Engineer: Which surface of the target does this nanobody cover?

Analyst: It covers strands and a neighbouring helix of a DUF1795 domain-containing protein from a candidate division Zixibacteria bacterium, along with nearby loops. Every structure and binding effect here is computed, not measured.

Engineer: These are the sequences, numbered sequentially along each chain rather than by an antibody scheme.

Target: MVETNNQFVLRLPEGWEDQTAYTFMGPEVNGQRHMLNLVIDRNLSDTDLREFALDRIQPLQDALAGIETLKEEERSLPSGVAAYEWVYKWVPAPGQVIFKKNLYLIIGKQGYTFAATFTKQTFKTIGVEVDRMIESFVPGE

Starting nanobody: EVQLVESGGGLVQTGDSLRLSCAASGSMSFIEAEAWFRQAPGKQRELVARVFSSGITGYADFAKVRFTISRDTAKQTVYLQMSSLRPEDTAVYYCAVIGSVGAYWGQGTQVTVSS

Predicted complex (target, then binder):
């Protein structure tokens, strides 16, 4: 595994908000490029992990008719960081099955949302690789 | 954060047309689709129409002939053109922006179709 390095500072004028998002590009299998997407919500006013996760899960569940939750639970990462995990299957049309892994965690007042998408074929292969990537998370200084 | 504001609802007569607008402000990463939903009193919220980032659209059965979803990317606005309205179309109409990491919903706009 190779460590990421995102050490920089930008100064934002009043009225500008840091909406930095990350994409970590993975392998292409059967024409499908796999990615791990990460969004950071900075300066949270409420740091309850369950509430943070459910506030992001519920609107998405409401918008994605035909989903089936496969796993939803709070767990600890190897680093000791508490995380909320949501794994689901979505069938937007007959014969189109999509698997998704979302994971939510909070460090200080920053909320992290990880999301990755898989096919039926890659859910238990690349999906395990993505689990390892997320489990390697260590909060920055 | 994305804020969504619906407009264009109101009281109309059976057979009328109406265009709903959903203006987005702010930013959201990893957008996959925009959609219109509706909820009549005492009923579950239901999909009306959806447009994916690819431009592909999908419609509920009741909307296929009478309603059209469209997007103006430059204005960050999604429209629902409704034609031949019927009393059963009476509902609060909501827009949503859907992405891989989350979704945002508007507050809704009331459409009432009288006989």
């Amino acid at each position: 595994m190779v460590e990421t390095n995102n050490q920089f500072v930008l100064r934002l004028p009043e009225g500008w908000e840091d909406q930095t998002a990350y994409t970590f590009m993975g392998p292409e299998v059967n024409g499908q490029r796999h990615m791990l997407n990460l969004v950071i919500d900075r300066n949270l006013s409420d740091t309850d992990l369950r509430e943070f996760a459910l506030d992001r899960i519920q609107p998405l569940q409401d918008a994605l008719a035909g989903i089936e939750t496969l796993k939803e639970e709070e767990r600890s990462l190897p680093s000791g960081v508490a995380a909320y995990e949501w794994v689901y299957k979505w069938v937007p049309a007959p014969g189109q099955v999509i698997f998704k892994k979302n994971l939510y965690l909070i460090i200080g007042k920053q909320g992290y949302t990880f999301a990755a998408t898989f096919t039926k074929q890659t859910f238990k292969t690349i999906g395990v690789e993505v689990d390892r990537m997320i489990e390697s998370f260590v909060p920055g200084e | 954060e994305v804020q969504l504001v619906e407009s264009g609802g109101g009281l109309v007569q059976t057979g009328d047309s109406l265009r709903l607008s959903c203006a987005a402000s702010g930013s959201m990463s990893f957008i996959e689709a925009e959609a219109w939903f509706r909820q009549a009193p005492g009923k579950q919220r239901e999909l009306v129409a959806r447009v994916f980032s690819s431009g592909i659209t999908g419609y509920a059965d009741f909307a296929k002939v009478r309603f059209t979803i469209s997007r103006d990317t430059a204005k960050q606005t999604v429209y629902l053109q409704m034609s031949s309205l019927r009393p059963e179309d009476t509902a609060v109409y909501y827009c949503a922006v859907i992405g891989s990491v989350g979704a945002y919903w508007g507050q809704g706009t009331q459409v009432t179709v009288s006989s």

The first variant is V to F at position 101 in CDR3, where valine rests against target V39 and T113. What happens?

Analyst: Binding is predicted to weaken greatly, so the starting design remains the incumbent. No reliable bound arrangement emerges. The ring is probably too large for this spot on the strands.

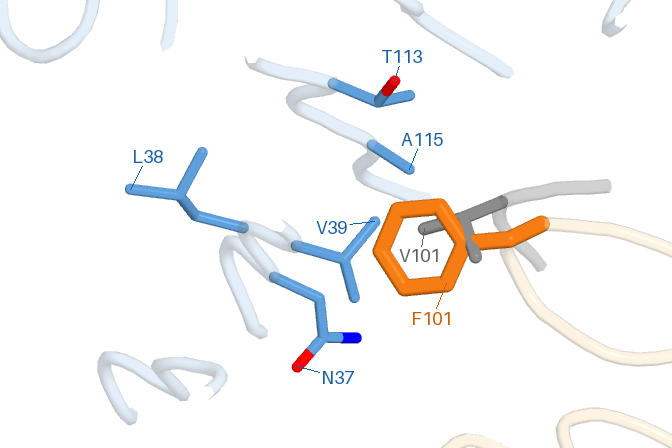
Binder V to F at 101 near target V39 and T113, with the old side chain gray, the new orange and target residues blue. In every panel, a dashed line is a polar contact in that particular model; a bond that most other predictions lack is treated as absent in the text.

Engineer: What about G to V at position 58 in CDR2, where glycine has no lasting target contact?

Analyst: The calculation favors it, and V58 joins the incumbent. Valine makes no steady contact either, though binder R50 gains a hydrogen bond to the backbone of target A63. Replacing flexible glycine may steady this region, but its own contacts don't explain the gain.

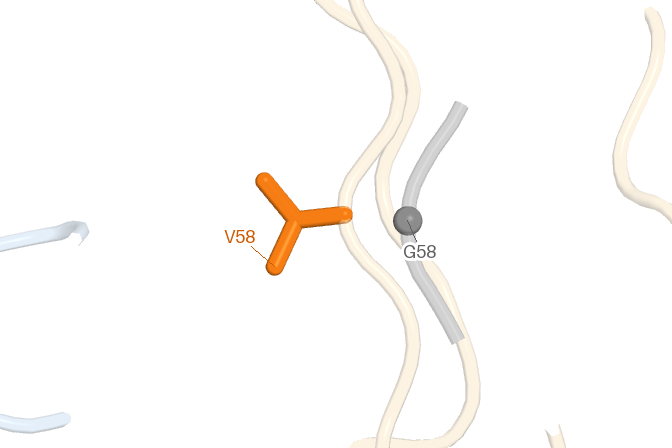
Binder G to V at 58, with no target residue close enough to draw.

Engineer: And F to H at position 30 in CDR1? The phenylalanine lies against target A21, N37 and V39.

Analyst: That is predicted to weaken binding. Histidine hydrogen-bonds to target T23 and N37, while binder S100 loses a backbone hydrogen bond to target N102. The new polar contacts apparently fail to replace the nonpolar cover.

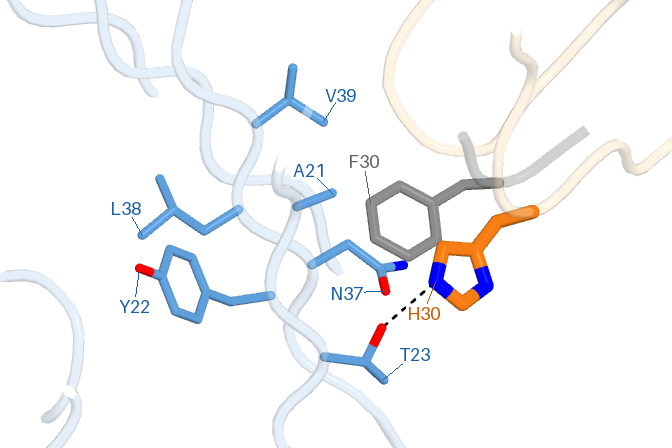
Binder F to H at 30 near target A21, T23, N37 and V39.

Engineer: Suppose F to S at position 30 comes with F to N at position 52 in CDR2, whose ring meets target W90 and P92?

Analyst: The pair is disfavored by the calculation. Serine only grazes target N37, and asparagine finds no steady partner. Lost hydrophobic contact is a plausible cause, though the two edits can't be separated.

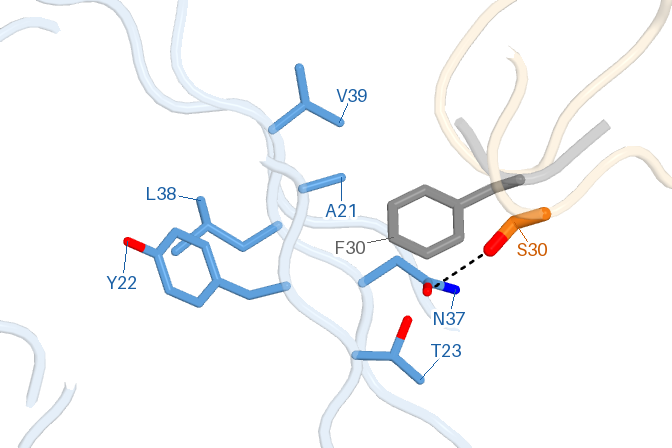
Binder F to S at 30, one of the paired edits, near target A21, N37 and V39.

Engineer: How about F to Y at position 30 with A to K at position 103, a CDR3 alanine against target P59 and L60?

Analyst: Predicted binding falls sharply, and the complex has no dependable pose. Lysine may crowd the helix, or tyrosine's hydroxyl may fit poorly; either could be responsible.

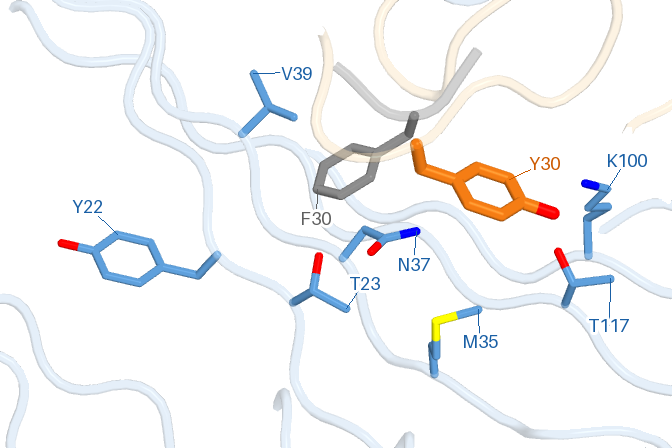
Binder F to Y at 30, one of the paired edits, near target T23, N37 and V39.

Engineer: Binder E32 in CDR1 forms a salt bridge with target K100. What does E to L at position 32 do?

Analyst: The calculation strongly disfavors it. Leucine hardly reaches the lysine, and binder S100 and A103 lose their contacts with target N102 and P59, respectively. The charge pair likely helps anchor the interface.

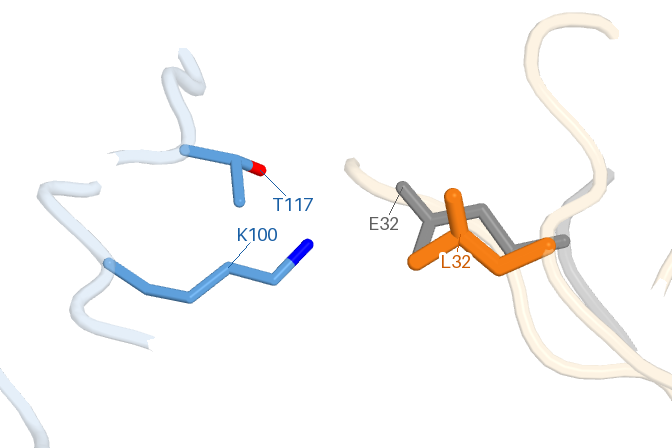
Binder E to L at 32 near target K100 and T117.

Engineer: And F to E at position 30, replacing the ring over target A21, N37 and V39?

Analyst: Weaker binding is predicted. Glutamate merely brushes target M35, and the ring's contacts vanish. A charged group seems a poor match for this largely nonpolar patch.

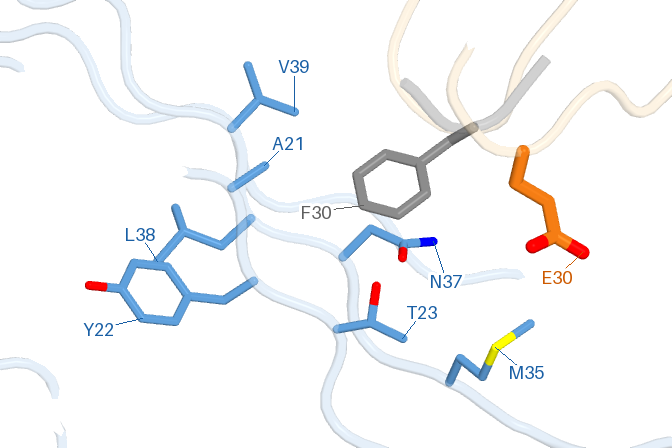
Binder F to E at 30 near target A21, M35, N37 and V39.

Engineer: What about V to T at position 101 with G to Y at position 102? The valine touches target V39 and T113, and the glycine skims target R56 and L60.

Analyst: Together they are predicted to strengthen binding, and both enter the incumbent. Threonine, shaped much like valine, keeps the same partners, while tyrosine lies against target R56 and P59. That added helix contact may explain the gain, but neither edit is tested alone.

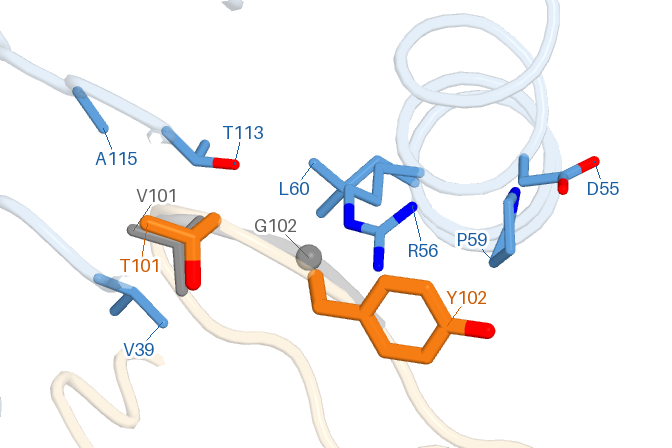
Binder V to T at 101 and G to Y at 102 near target V39, R56, P59 and T113.

Engineer: Take F to R at position 30 with V to Y at position 58. The ring covers its usual patch, and the valine is just within reach of target P92 and A93.

Analyst: This variant is disfavored. Arginine hydrogen-bonds to target T23 and N37, and the new tyrosine meets target A93 and P94, but binder Y102 loses its helix contacts. Gains in one place may be costing fit elsewhere, with neither edit singled out.

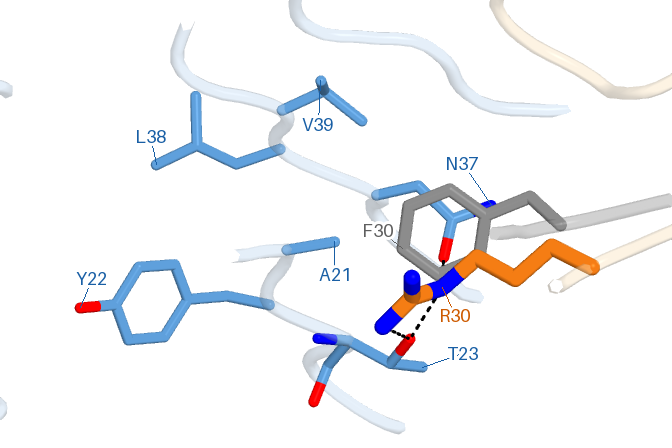
Binder F to R at 30, one of the paired edits, near target T23, N37 and V39.

Engineer: And F to W at position 52 with S to H at position 100? Binder F52 touches target W90 and P92, while binder S100 hydrogen-bonds to target N37 and N102.

Analyst: A large loss of binding is predicted. Tryptophan contacts target L64 and W90 but not P92. Histidine keeps the bond to N37 but not N102, and binder F30 slips off target V39. Added bulk at either position could be displacing the loops.

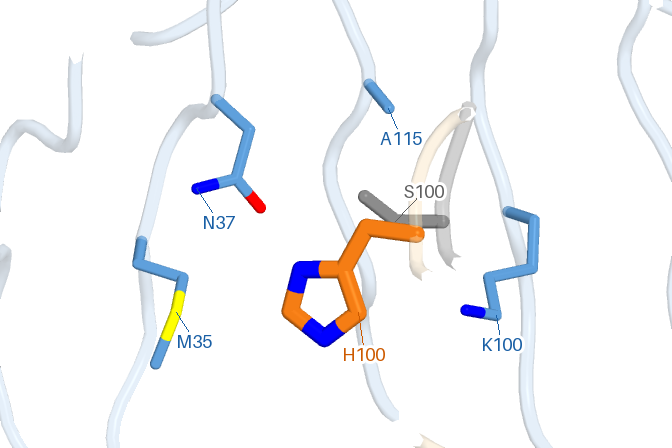
Binder S to H at 100, one of the paired edits, near target N37 and K100.

Engineer: What comes of I to Y at position 98 in CDR3, where isoleucine sits against target A63?

Analyst: It is heavily disfavored by the calculation. Tyrosine reaches target A63, L64 and W90, yet binder F30 loses all its original partners. The larger ring probably shifts the nanobody away from the strands.

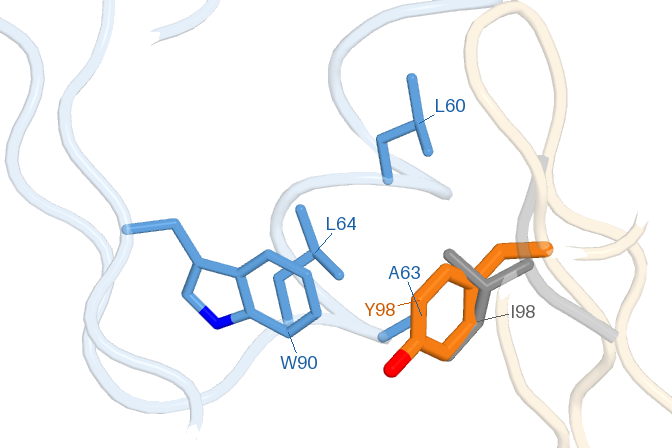
Binder I to Y at 98 near target A63, L64 and W90.

Engineer: And G to P at position 99, a CDR3 glycine in faint contact with target L60?

Analyst: Much weaker binding is predicted. Proline's contact is equally faint, but neighbouring binder S100 loses its backbone bond to target N102. Proline likely restricts a backbone shape the loop needs.

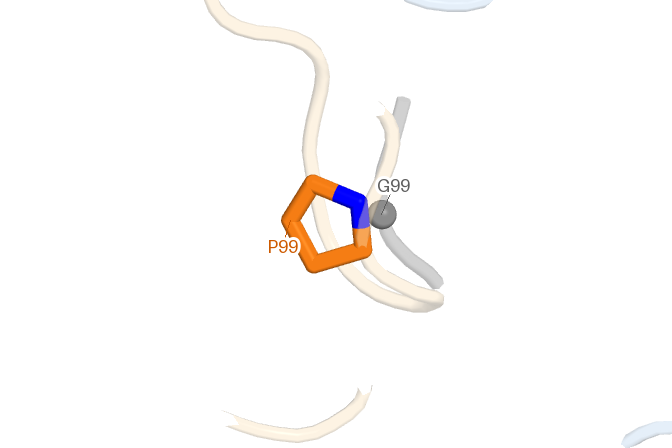
Binder G to P at 99, with no target residue close enough to draw.

Engineer: How does F to N at position 30 fare, in place of the ring on target A21, N37 and V39?

Analyst: The calculation disfavors it. Asparagine only grazes target T23 and N37, and binder S100 again loses its bond to target N102. As with histidine and glutamate, polarity seems no substitute for the ring's coverage.

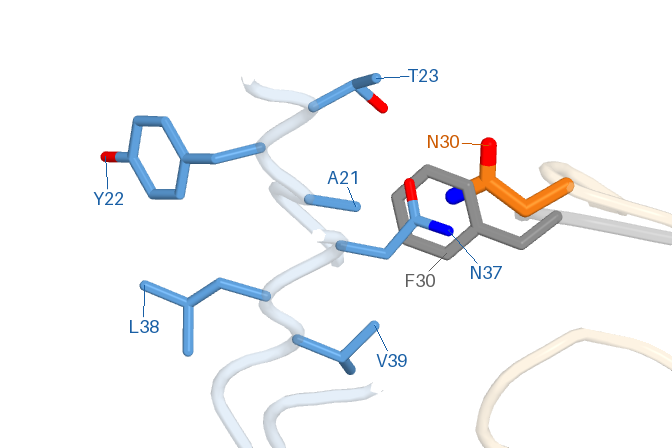
Binder F to N at 30 near target T23, N37 and V39.

Engineer: Binder R50 in CDR2 bonds to the backbone of target A63 and leans on target W90. What about R to E at position 50?

Analyst: That is predicted to weaken binding severely. Glutamate holds no steady contact, and binder W105 loses a hydrogen bond to the backbone of target P59. Arginine can donate to backbone carbonyls and lie along an aromatic ring, roles the shorter, negative glutamate probably can't fill.

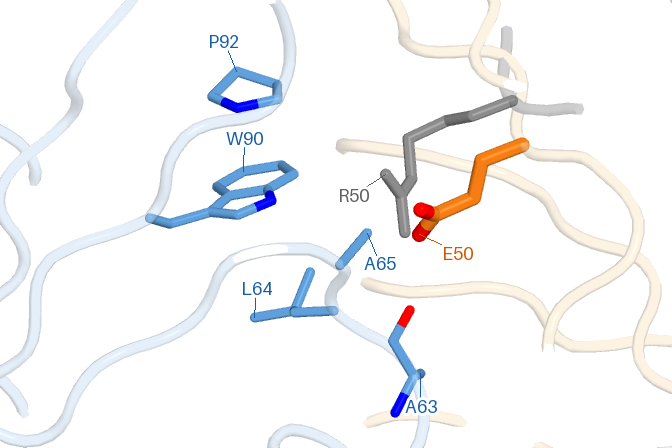
Binder R to E at 50 near target A63, W90 and P92.

Engineer: And F to L at position 52, replacing the ring beside target W90 and P92?

Analyst: Stronger binding is predicted, so L52 passes into the incumbent. Leucine keeps only the P92 contact. Binder R50 moves its hydrogen bond from target A63 to the backbone of P92, and binder I98 gains target L64. A smaller, still hydrophobic side chain may let its neighbours settle closer.

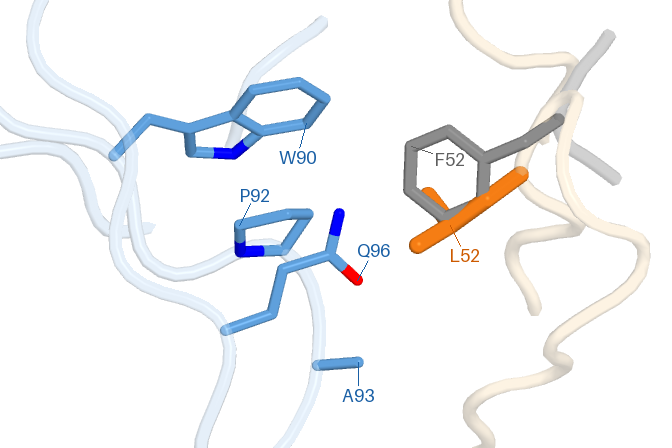
Binder F to L at 52 near target W90 and P92.

Engineer: What about A to F at position 33 in CDR1, where alanine scarcely touches target W90?

Analyst: The edit is disfavored. The ring meets target A63, L64 and W90, but binder F30, R50 and I98 lose contacts with target A21, P92 and L64, respectively. It seems to compete for space already well used.

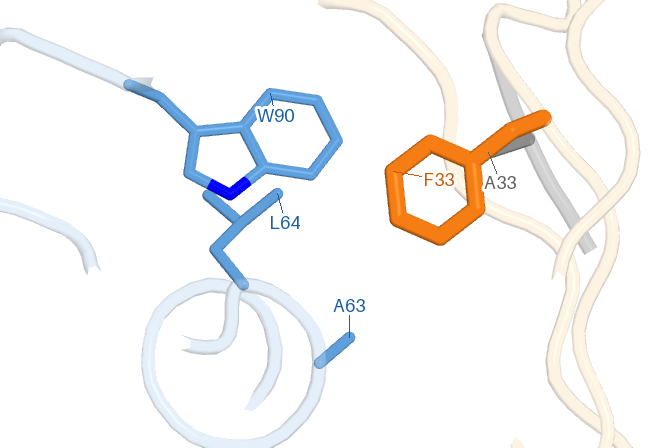
Binder A to F at 33 near target A63, L64 and W90.

Engineer: Which design is best overall?

Analyst: The incumbent carrying L52, V58, T101 and Y102. It is predicted to bind far more strongly than the start, with a confidently modelled interface.

Final nanobody: EVQLVESGGGLVQTGDSLRLSCAASGSMSFIEAEAWFRQAPGKQRELVARVLSSGITVYADFAKVRFTISRDTAKQTVYLQMSSLRPEDTAVYYCAVIGSTYAYWGQGTQVTVSS

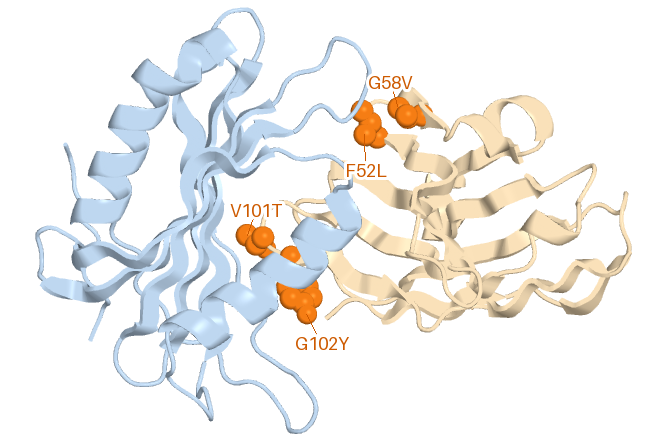
The final complex, with the target pale blue, the binder pale orange and side chains that differ from the start as orange spheres.

Engineer: So what does this target want from a binder?

Analyst: On the strands, the predictions favor binder F30 over target A21, N37 and V39, and an acidic residue at binder 32 facing target K100. The favored design also has serine at binder 100 bonding to target N37 and N102, and a compact residue at 101 against target V39 and T113.

Along the helix, it uses binder I98, Y102, A103 and framework F37 and W105. Around target W90, P92 and A93, the predictions favor binder R50 and modest hydrophobic side chains at 52 and 58.

They argue against polar replacements at binder 30, losing the native charges at 32 or 50, proline at 99, and aromatic rings at 33, 98 or 101. Extra contacts appear to help only when the existing ones largely survive.